Q: The target is an SDR family oxidoreductase from Pseudomonadota, and the binder is a nanobody, each numbered sequentially along the chain shown.

Target: MSGRLSGKVALVTGAASGIGAATAALFAEHGATVIGLDRNAPAAADARLALVQGDITDGASVQALVADVLARHGRVDVLVNNAGADVFSDPLQLDDADWQRCLDLNLKGAWNLCKAVLPAMVAAGAGSIVNIASVHGHKIIPHAFPYPVAKHGLIGLTKALGIEYAARGIRVNSISPGLILVPRIEAWFAREPDARERQTALLPPGRIGTPQEVAYTALFLASDEARFINATDILIDGGRSQLYHE

Starting nanobody: ELQLVESGGGLVQAGGSLTVSCAASGFTSGIFRVGWSRQAPGKERELVAAIDIPYGPSYADTVKGRFTISRDNAKNTLYLQMNSLKPEDTAMYYCAAEKGGDEDKDDYGFDYWGQGTQVTVSG

Here is the predicted structure of the unmutated complex.
């Protein structure tokens, strides 16, 4: 029922909304002490979650934040790298600043967090890192550039670190969500109902995924139940990427 | 600064056709959503059509099948082809754009707006 993360300390990025919020809440429900990192101030008090304001793209700031978590809690058992943002542009109109912003938010930020927590995980001989990637790390639709580059890179980071640290009791895995009903998508569909019908029709189950459904997979990967799962990616898209298109 | 300038509005007979266009100048990197909204006198502004890149176009029920939104990236121009026009389509038509890539942004909606172009359908 509860306690799949009993006694564990978890750090979740992008925790103020969407998949990150659902993951943080579910982890707390399952007995974890959860520290959420987000650039935005908390919308409301949540007794199960301590939110900390921070910027994952600032490596020095991330190091200081993780040092404070270690000072207060003694450990970091689980890291969920969920923070990121859609950056889409015509490739010939993409400027260097937006290229760099896309890579910083969706790839380098995850590495900043990994680099900060890995020393403590190595010392403990245990840890689980879960990177929230995307179906765009597998299959591409037109006009998504450069976001898929960053998400492919994140799956690569997952595999590389998972192999590098396996002998030290650390697992590194990723989740690749498809279309998930996060606040931005809810707002889009509420404003443009035609968009909801069109997108829903493309999904084999006939419905959009939920943040909680992603959170349950993150919970499994974070738990001791997943001890032999390492350096792999779990696609959660209702099967859309497997559909033969005609 | 991104600037949006609409053109092509005018007077047209019911049943007729008209294309309005929107020229963008300034930076266009990171624009992930573009669209057209309209406002008739005494009414709320309403979304007419939008392109969510990469998700493609969507349309309000009142214009579906009659209006077509399109984008020419080489010219940084957004178009709205309006066919089978009705008097109730009379409105000021506004071009709009949304820039993405802001982590955990909860402000969903267009960030940039043009000044509008008047379309009047008589008839």

A: The structures and binding outcomes here are all predictions, with no measurements behind them.

Q: In the binder's CDR3, the Gly101 backbone hydrogen-bonds to the backbone of target Asp86 and to target Arg101. What's the predicted binding outcome of G101L?

A: A reduction. The candidate has no reliable modelled pose, but glycine probably allows a close backbone approach that leucine obstructs.

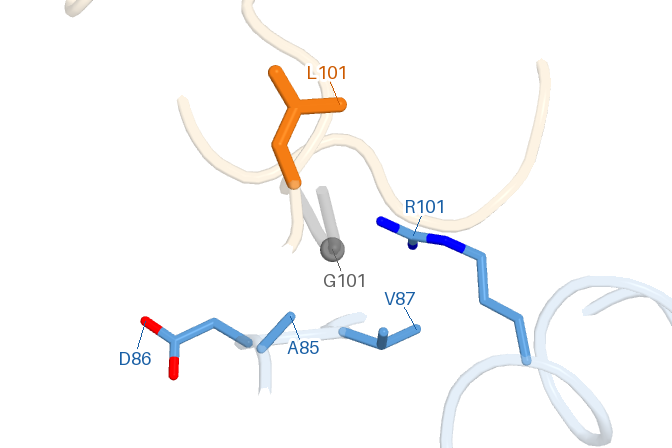
G101L beside target Ala85, Asp86, Val87 and Arg101, with the old side chain gray, the new one orange and target residues blue. Throughout, dashed lines are the polar contacts of just the one model drawn; the text counts only contacts that most of the models share.

Q: Tyr59 in CDR2 only grazes target Asp194. Is complex formation favoured or disfavoured by Y59N?

A: Disfavoured, in the prediction. No dependable pose emerges, and so faint an original contact doesn't explain the loss.

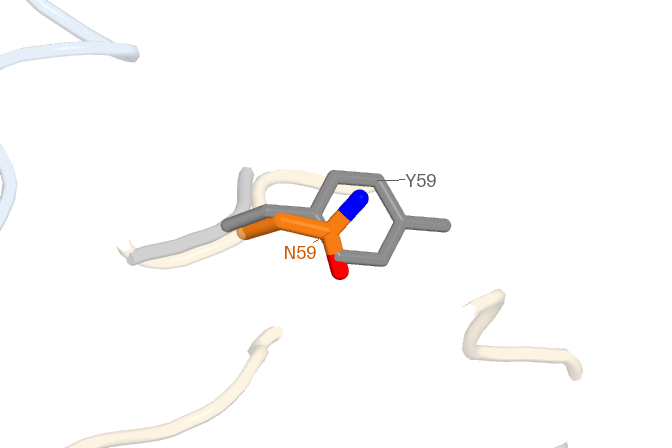
Y59N laid onto the parent's pose, with no target residue close enough to draw.

Q: Tyr55 in CDR2 rests against target Trp188, and its backbone hydrogen-bonds to target Arg198. How does Y55N change binding?

A: It erodes predicted binding. The new contacts are uncertain, but small, polar asparagine is probably a poor substitute for an aromatic ring against tryptophan.

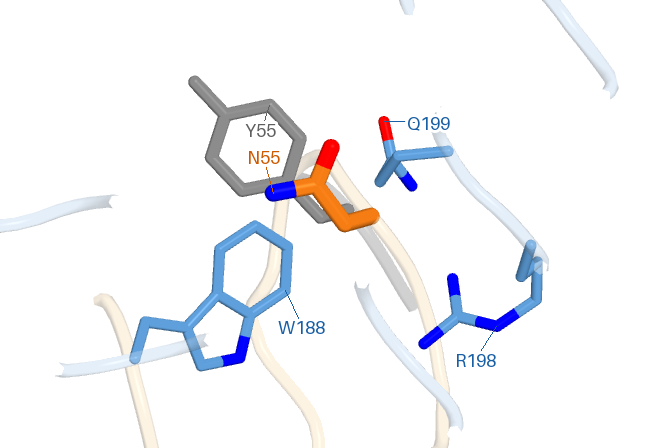
Y55N with target Trp188, Arg198 and Gln199.

Q: Back at binder Tyr59, on the fringe of target Asp194, would you expect Y59K to loosen the hold?

A: Yes, the predicted hold loosens greatly, and the pose is unresolved. Lysine might seem suited to a nearby aspartate, yet both replacements lose. Perhaps the tyrosine supports the binder's own structure.

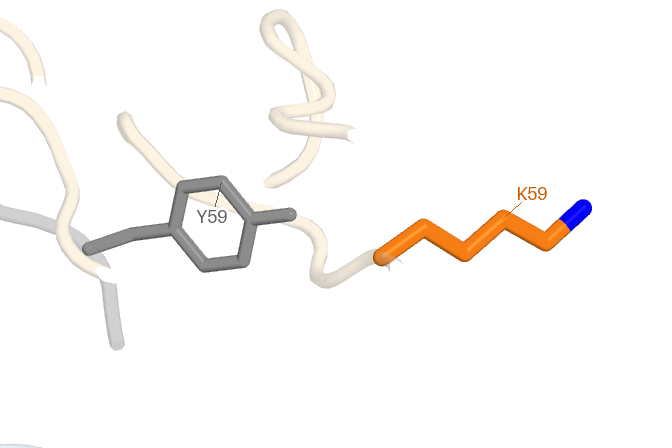
Y59K overlaid on the parent's pose, with no target residue within drawing range.

Q: Gly100 in CDR3 hydrogen-bonds through its backbone to target Arg101. What does G100R do to binding?

A: It reduces predicted binding. The candidate can't be placed with confidence, but a long, positive side chain may crowd the loop and repel that target arginine.

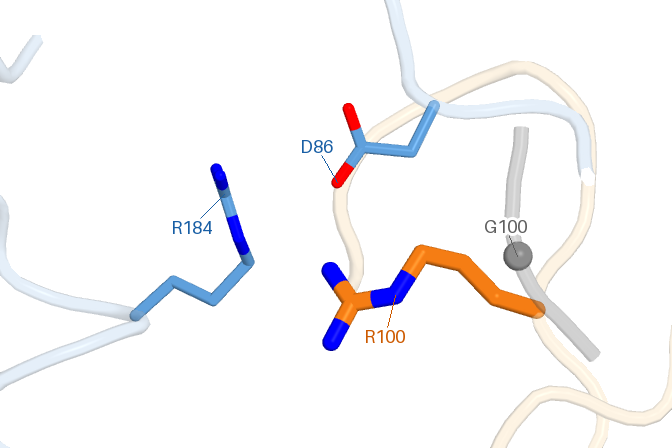
G100R with target Asp86 and Arg184.

Q: Tyr108 in CDR3 lies against target Arg184 and Ala187. Does Y108G favour or disfavour the complex?

A: It disfavours the predicted complex, leaving no clear pose. Removing the side chain probably sacrifices packing and makes the loop floppier.

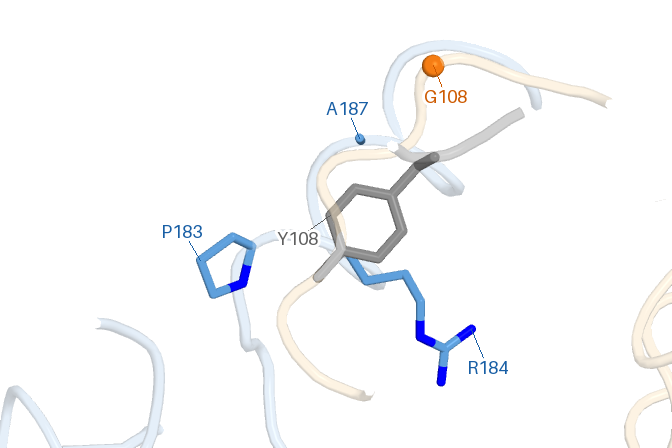
Y108G with target Pro183, Arg184 and Ala187.

Q: Ser29 in CDR1 nestles against target Leu94, Asp95 and Asp98, hydrogen-bonding to Asp98 and the Asp95 backbone. How does S29Y change binding?

A: It sharply erodes predicted binding. There is no trustworthy pose, though tyrosine is plausibly too large to reproduce serine's close hydrogen bonds.

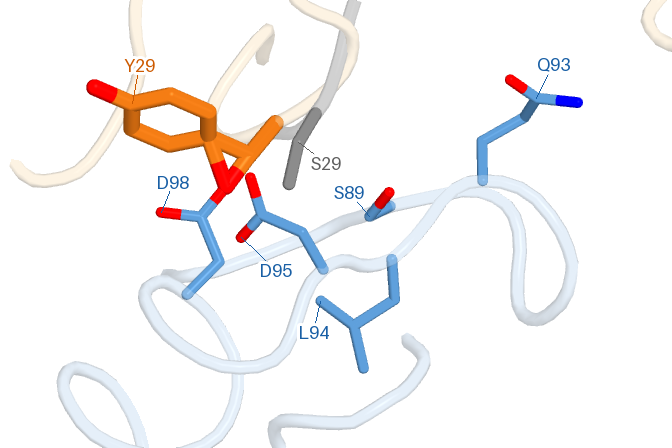
S29Y with target Ser89, Gln93, Leu94, Asp95 and Asp98.

Q: Returning to binder Gly100 and its backbone bond to target Arg101, would G100K loosen the hold?

A: Yes, the predicted hold is much looser, and the placement is uncertain. Lysine and arginine both lose here, suggesting trouble with bulk, positive charge or the loss of glycine's flexibility.

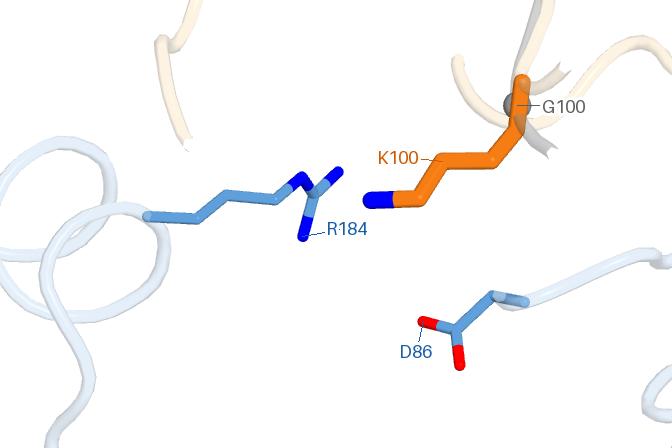
G100K with target Asp86 and Arg184.

Q: Binder Gly101 has those backbone bonds to target Asp86 and Arg101. What's the outcome of G101M?

A: A reduction in predicted binding, without a settled pose. Flexible methionine loses as branched leucine does, so there may be little room for a side chain.

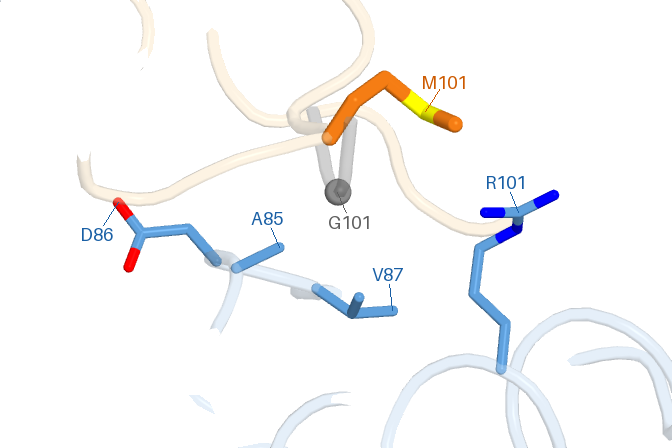
G101M with target Ala85, Asp86, Val87 and Arg101.

Q: Given binder Tyr108's packing against target Arg184 and Ala187, is complex formation favoured or disfavoured by Y108V?

A: Neither; predicted formation is about the same, and the parent sequence keeps tyrosine. Valine only brushes target Ala187 and Arg191. Since glycine loses, having a side chain to steady the loop may matter more than the ring itself.

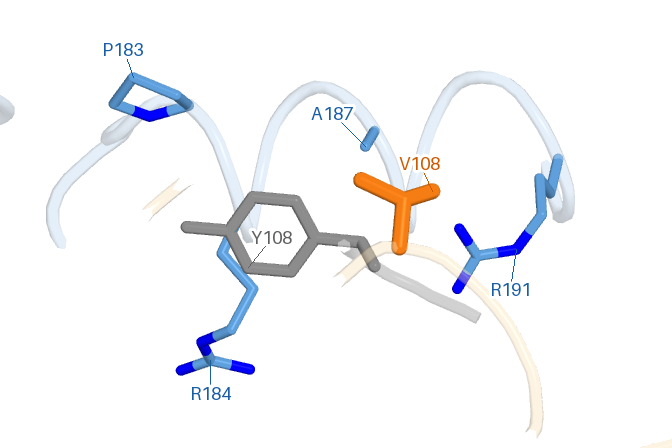
Y108V with target Pro183, Arg184, Ala187 and Arg191.

Q: Ile31 in CDR1 makes glancing contact with target Phe88. Briefly, how does I31K affect binding?

A: It weakens predicted binding. No reliable pose results, and that marginal contact leaves the cause unclear.

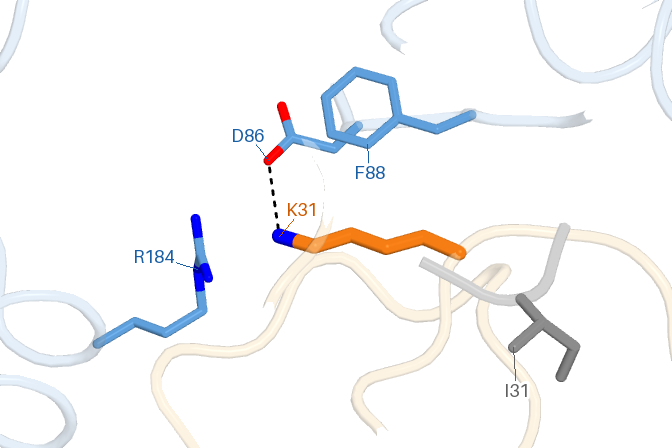
I31K with target Asp86, Phe88 and Arg184.

Q: Phe32 in CDR1 sits against target Phe88 and Arg184. Would you expect F32R to loosen the hold?

A: No, it tightens the predicted hold greatly, and F32R enters the parent sequence. Arg32 still packs against target Phe88 and adds a salt bridge to target Asp86, which probably helps offset the like charge of target Arg184 nearby.

Elsewhere, binder Tyr55 gains hydrogen bonds to target His136 and Gln199, while binder Asp52 loses its bond to target Trp188. The benefit may therefore involve a wider adjustment.

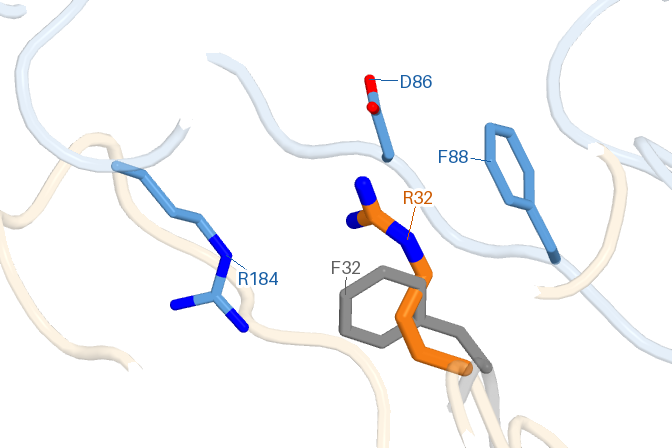
F32R with target Asp86, Phe88 and Arg184.

Q: Binder Arg32 now pairs with target Asp86 and leans on target Phe88. What's the binding outcome of R32K?

A: A predicted reduction, so arginine stays. Lysine keeps both contacts and remains near target Arg184, but binder Tyr55 loses its new hydrogen bonds, among other shifts. Charge alone seems insufficient; arginine's broad, flat end may seat the binder better.

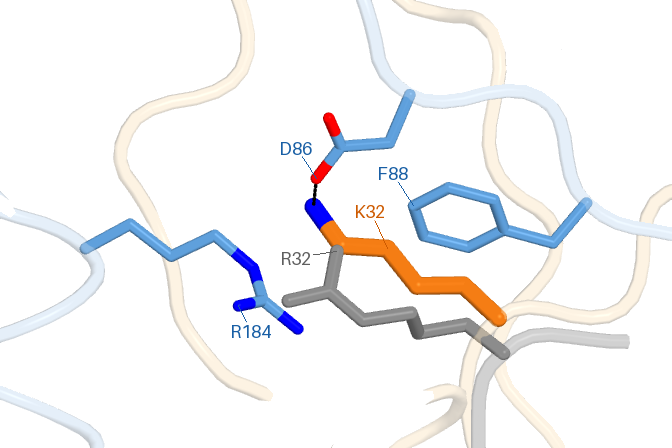
R32K with target Asp86, Phe88 and Arg184.

Q: Pro54 in CDR2 fits against target Phe88, Ile141 and His143. Is the complex favoured or disfavoured by P54L?

A: Neither, by prediction, so proline stays. Leucine contacts target Phe88, Ile141 and Ala144. Binder Gly30 and Ile31 gain backbone bonds to target Phe88, while binder Ser29 loses contact with target Leu94 and Asp95. This largely hydrophobic patch seems to accept either nonpolar residue, with gains and losses perhaps cancelling.

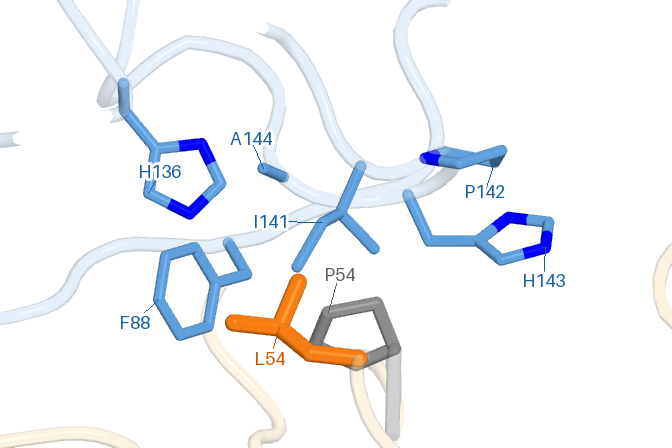
P54L with target Phe88, His136, Ile141, Pro142, His143 and Ala144.

Q: Ser58 in CDR2 hydrogen-bonds to target Glu192 and touches target Asp194 and Ala195. How does S58Y change binding?

A: It severely erodes predicted binding. The pose is undetermined, but a bulky ring probably can't fit where serine's hydroxyl reaches the glutamate.

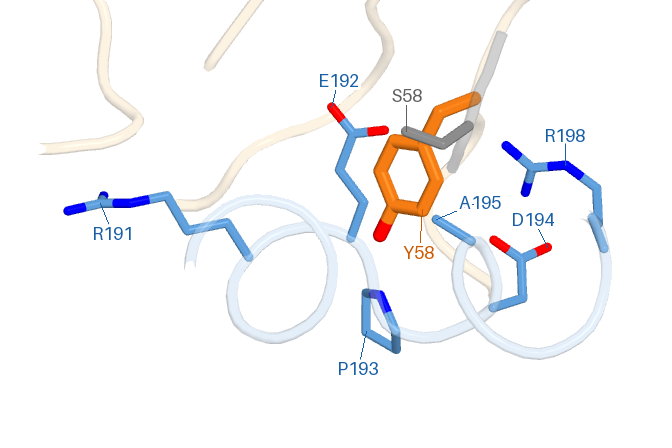
S58Y with target Arg191, Glu192, Pro193, Asp194, Ala195 and Arg198.

Q: Pro57 in CDR2 makes a backbone hydrogen bond to target Arg198. Would P57Q loosen the hold?

A: No, it tightens the predicted hold, and P57Q joins F32R in the parent sequence. Gln57 keeps the same backbone bond. Binder Asp52 regains its bond to target Trp188, while binder Arg32 loses its salt bridge to target Asp86 and its packing against target Phe88. These contacts don't readily explain the gain; releasing proline's constraint may let the loop settle better.

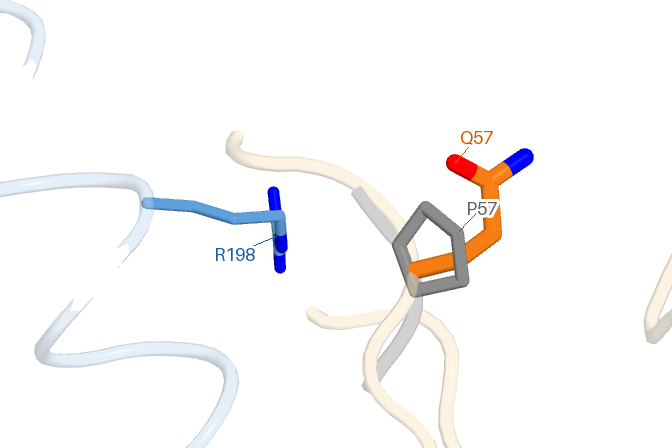
P57Q with target Arg198.

Q: Gly30 in CDR1 hydrogen-bonds through its backbone to target Ser89. What's the binding outcome of G30I?

A: A predicted improvement, and the change is kept. Ile30 packs against target Val87 and Asp98. Covering nonpolar surface probably outweighs the packing that binder Ser29, Tyr55 and Ser58 lose elsewhere.

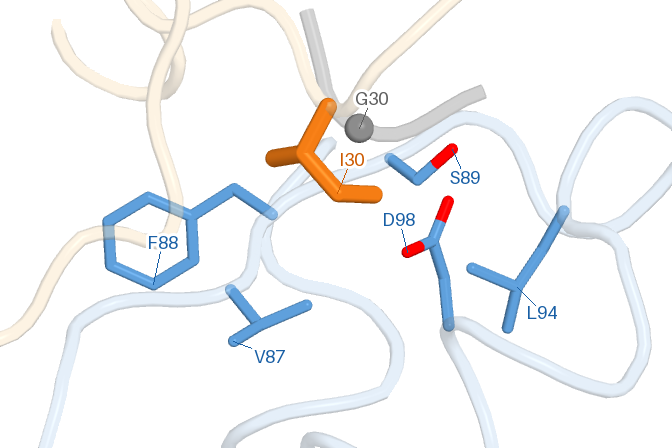
G30I with target Val87, Phe88, Ser89, Leu94 and Asp98.

Q: Which candidate ranks best overall?

A: The one carrying G30I, F32R and P57Q. Its predicted binding is far better than the starting nanobody's, and its interface is modelled with confidence.

Its sequence: ELQLVESGGGLVQAGGSLTVSCAASGFTSIIRRVGWSRQAPGKERELVAAIDIPYGQSYADTVKGRFTISRDNAKNTLYLQMNSLKPEDTAMYYCAAEKGGDEDKDDYGFDYWGQGTQVTVSG

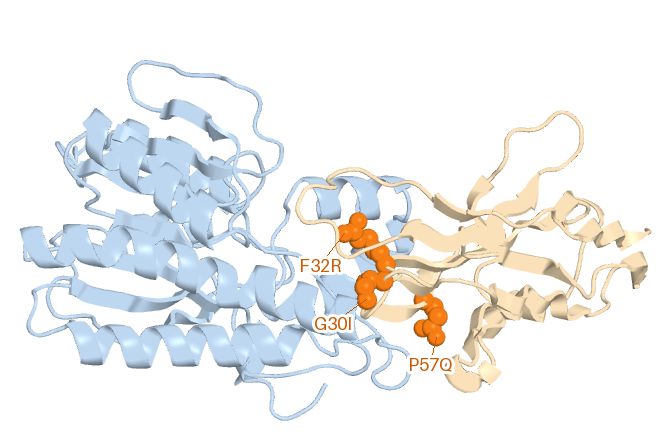
The whole final complex, with the target pale blue, the binder pale orange and side chains that differ from the start as orange spheres.

Q: What does this target want from a binder?

A: In CDR1, the predictions favour hydrophobic isoleucine at position 30, against target Val87. They prefer arginine at 32 to phenylalanine or lysine, although its salt bridge is absent from the best candidate.

In CDR2, they favour a nonpolar residue at 54 for target Phe88 and Ile141, aromatic Tyr55 against target Trp188, and glutamine over proline at 57. Small, polar Ser58 suits target Glu192, and tyrosine is preferred at 59.

In CDR3, they favour glycine at 100 and 101, and tyrosine or valine at 108. The best model also has salt bridges from binder Asp102, Glu103 and Asp104 to target Arg39, from binder Arg33 to target Glu192, and from binder Lys64 to target Asp194 and Glu197, though no candidate tests those positions.

The predictions argue against tyrosine at binder positions 29 and 58, long side chains at 100 and 101, lysine at 31 and 59, asparagine at 55 and 59, and glycine at 108.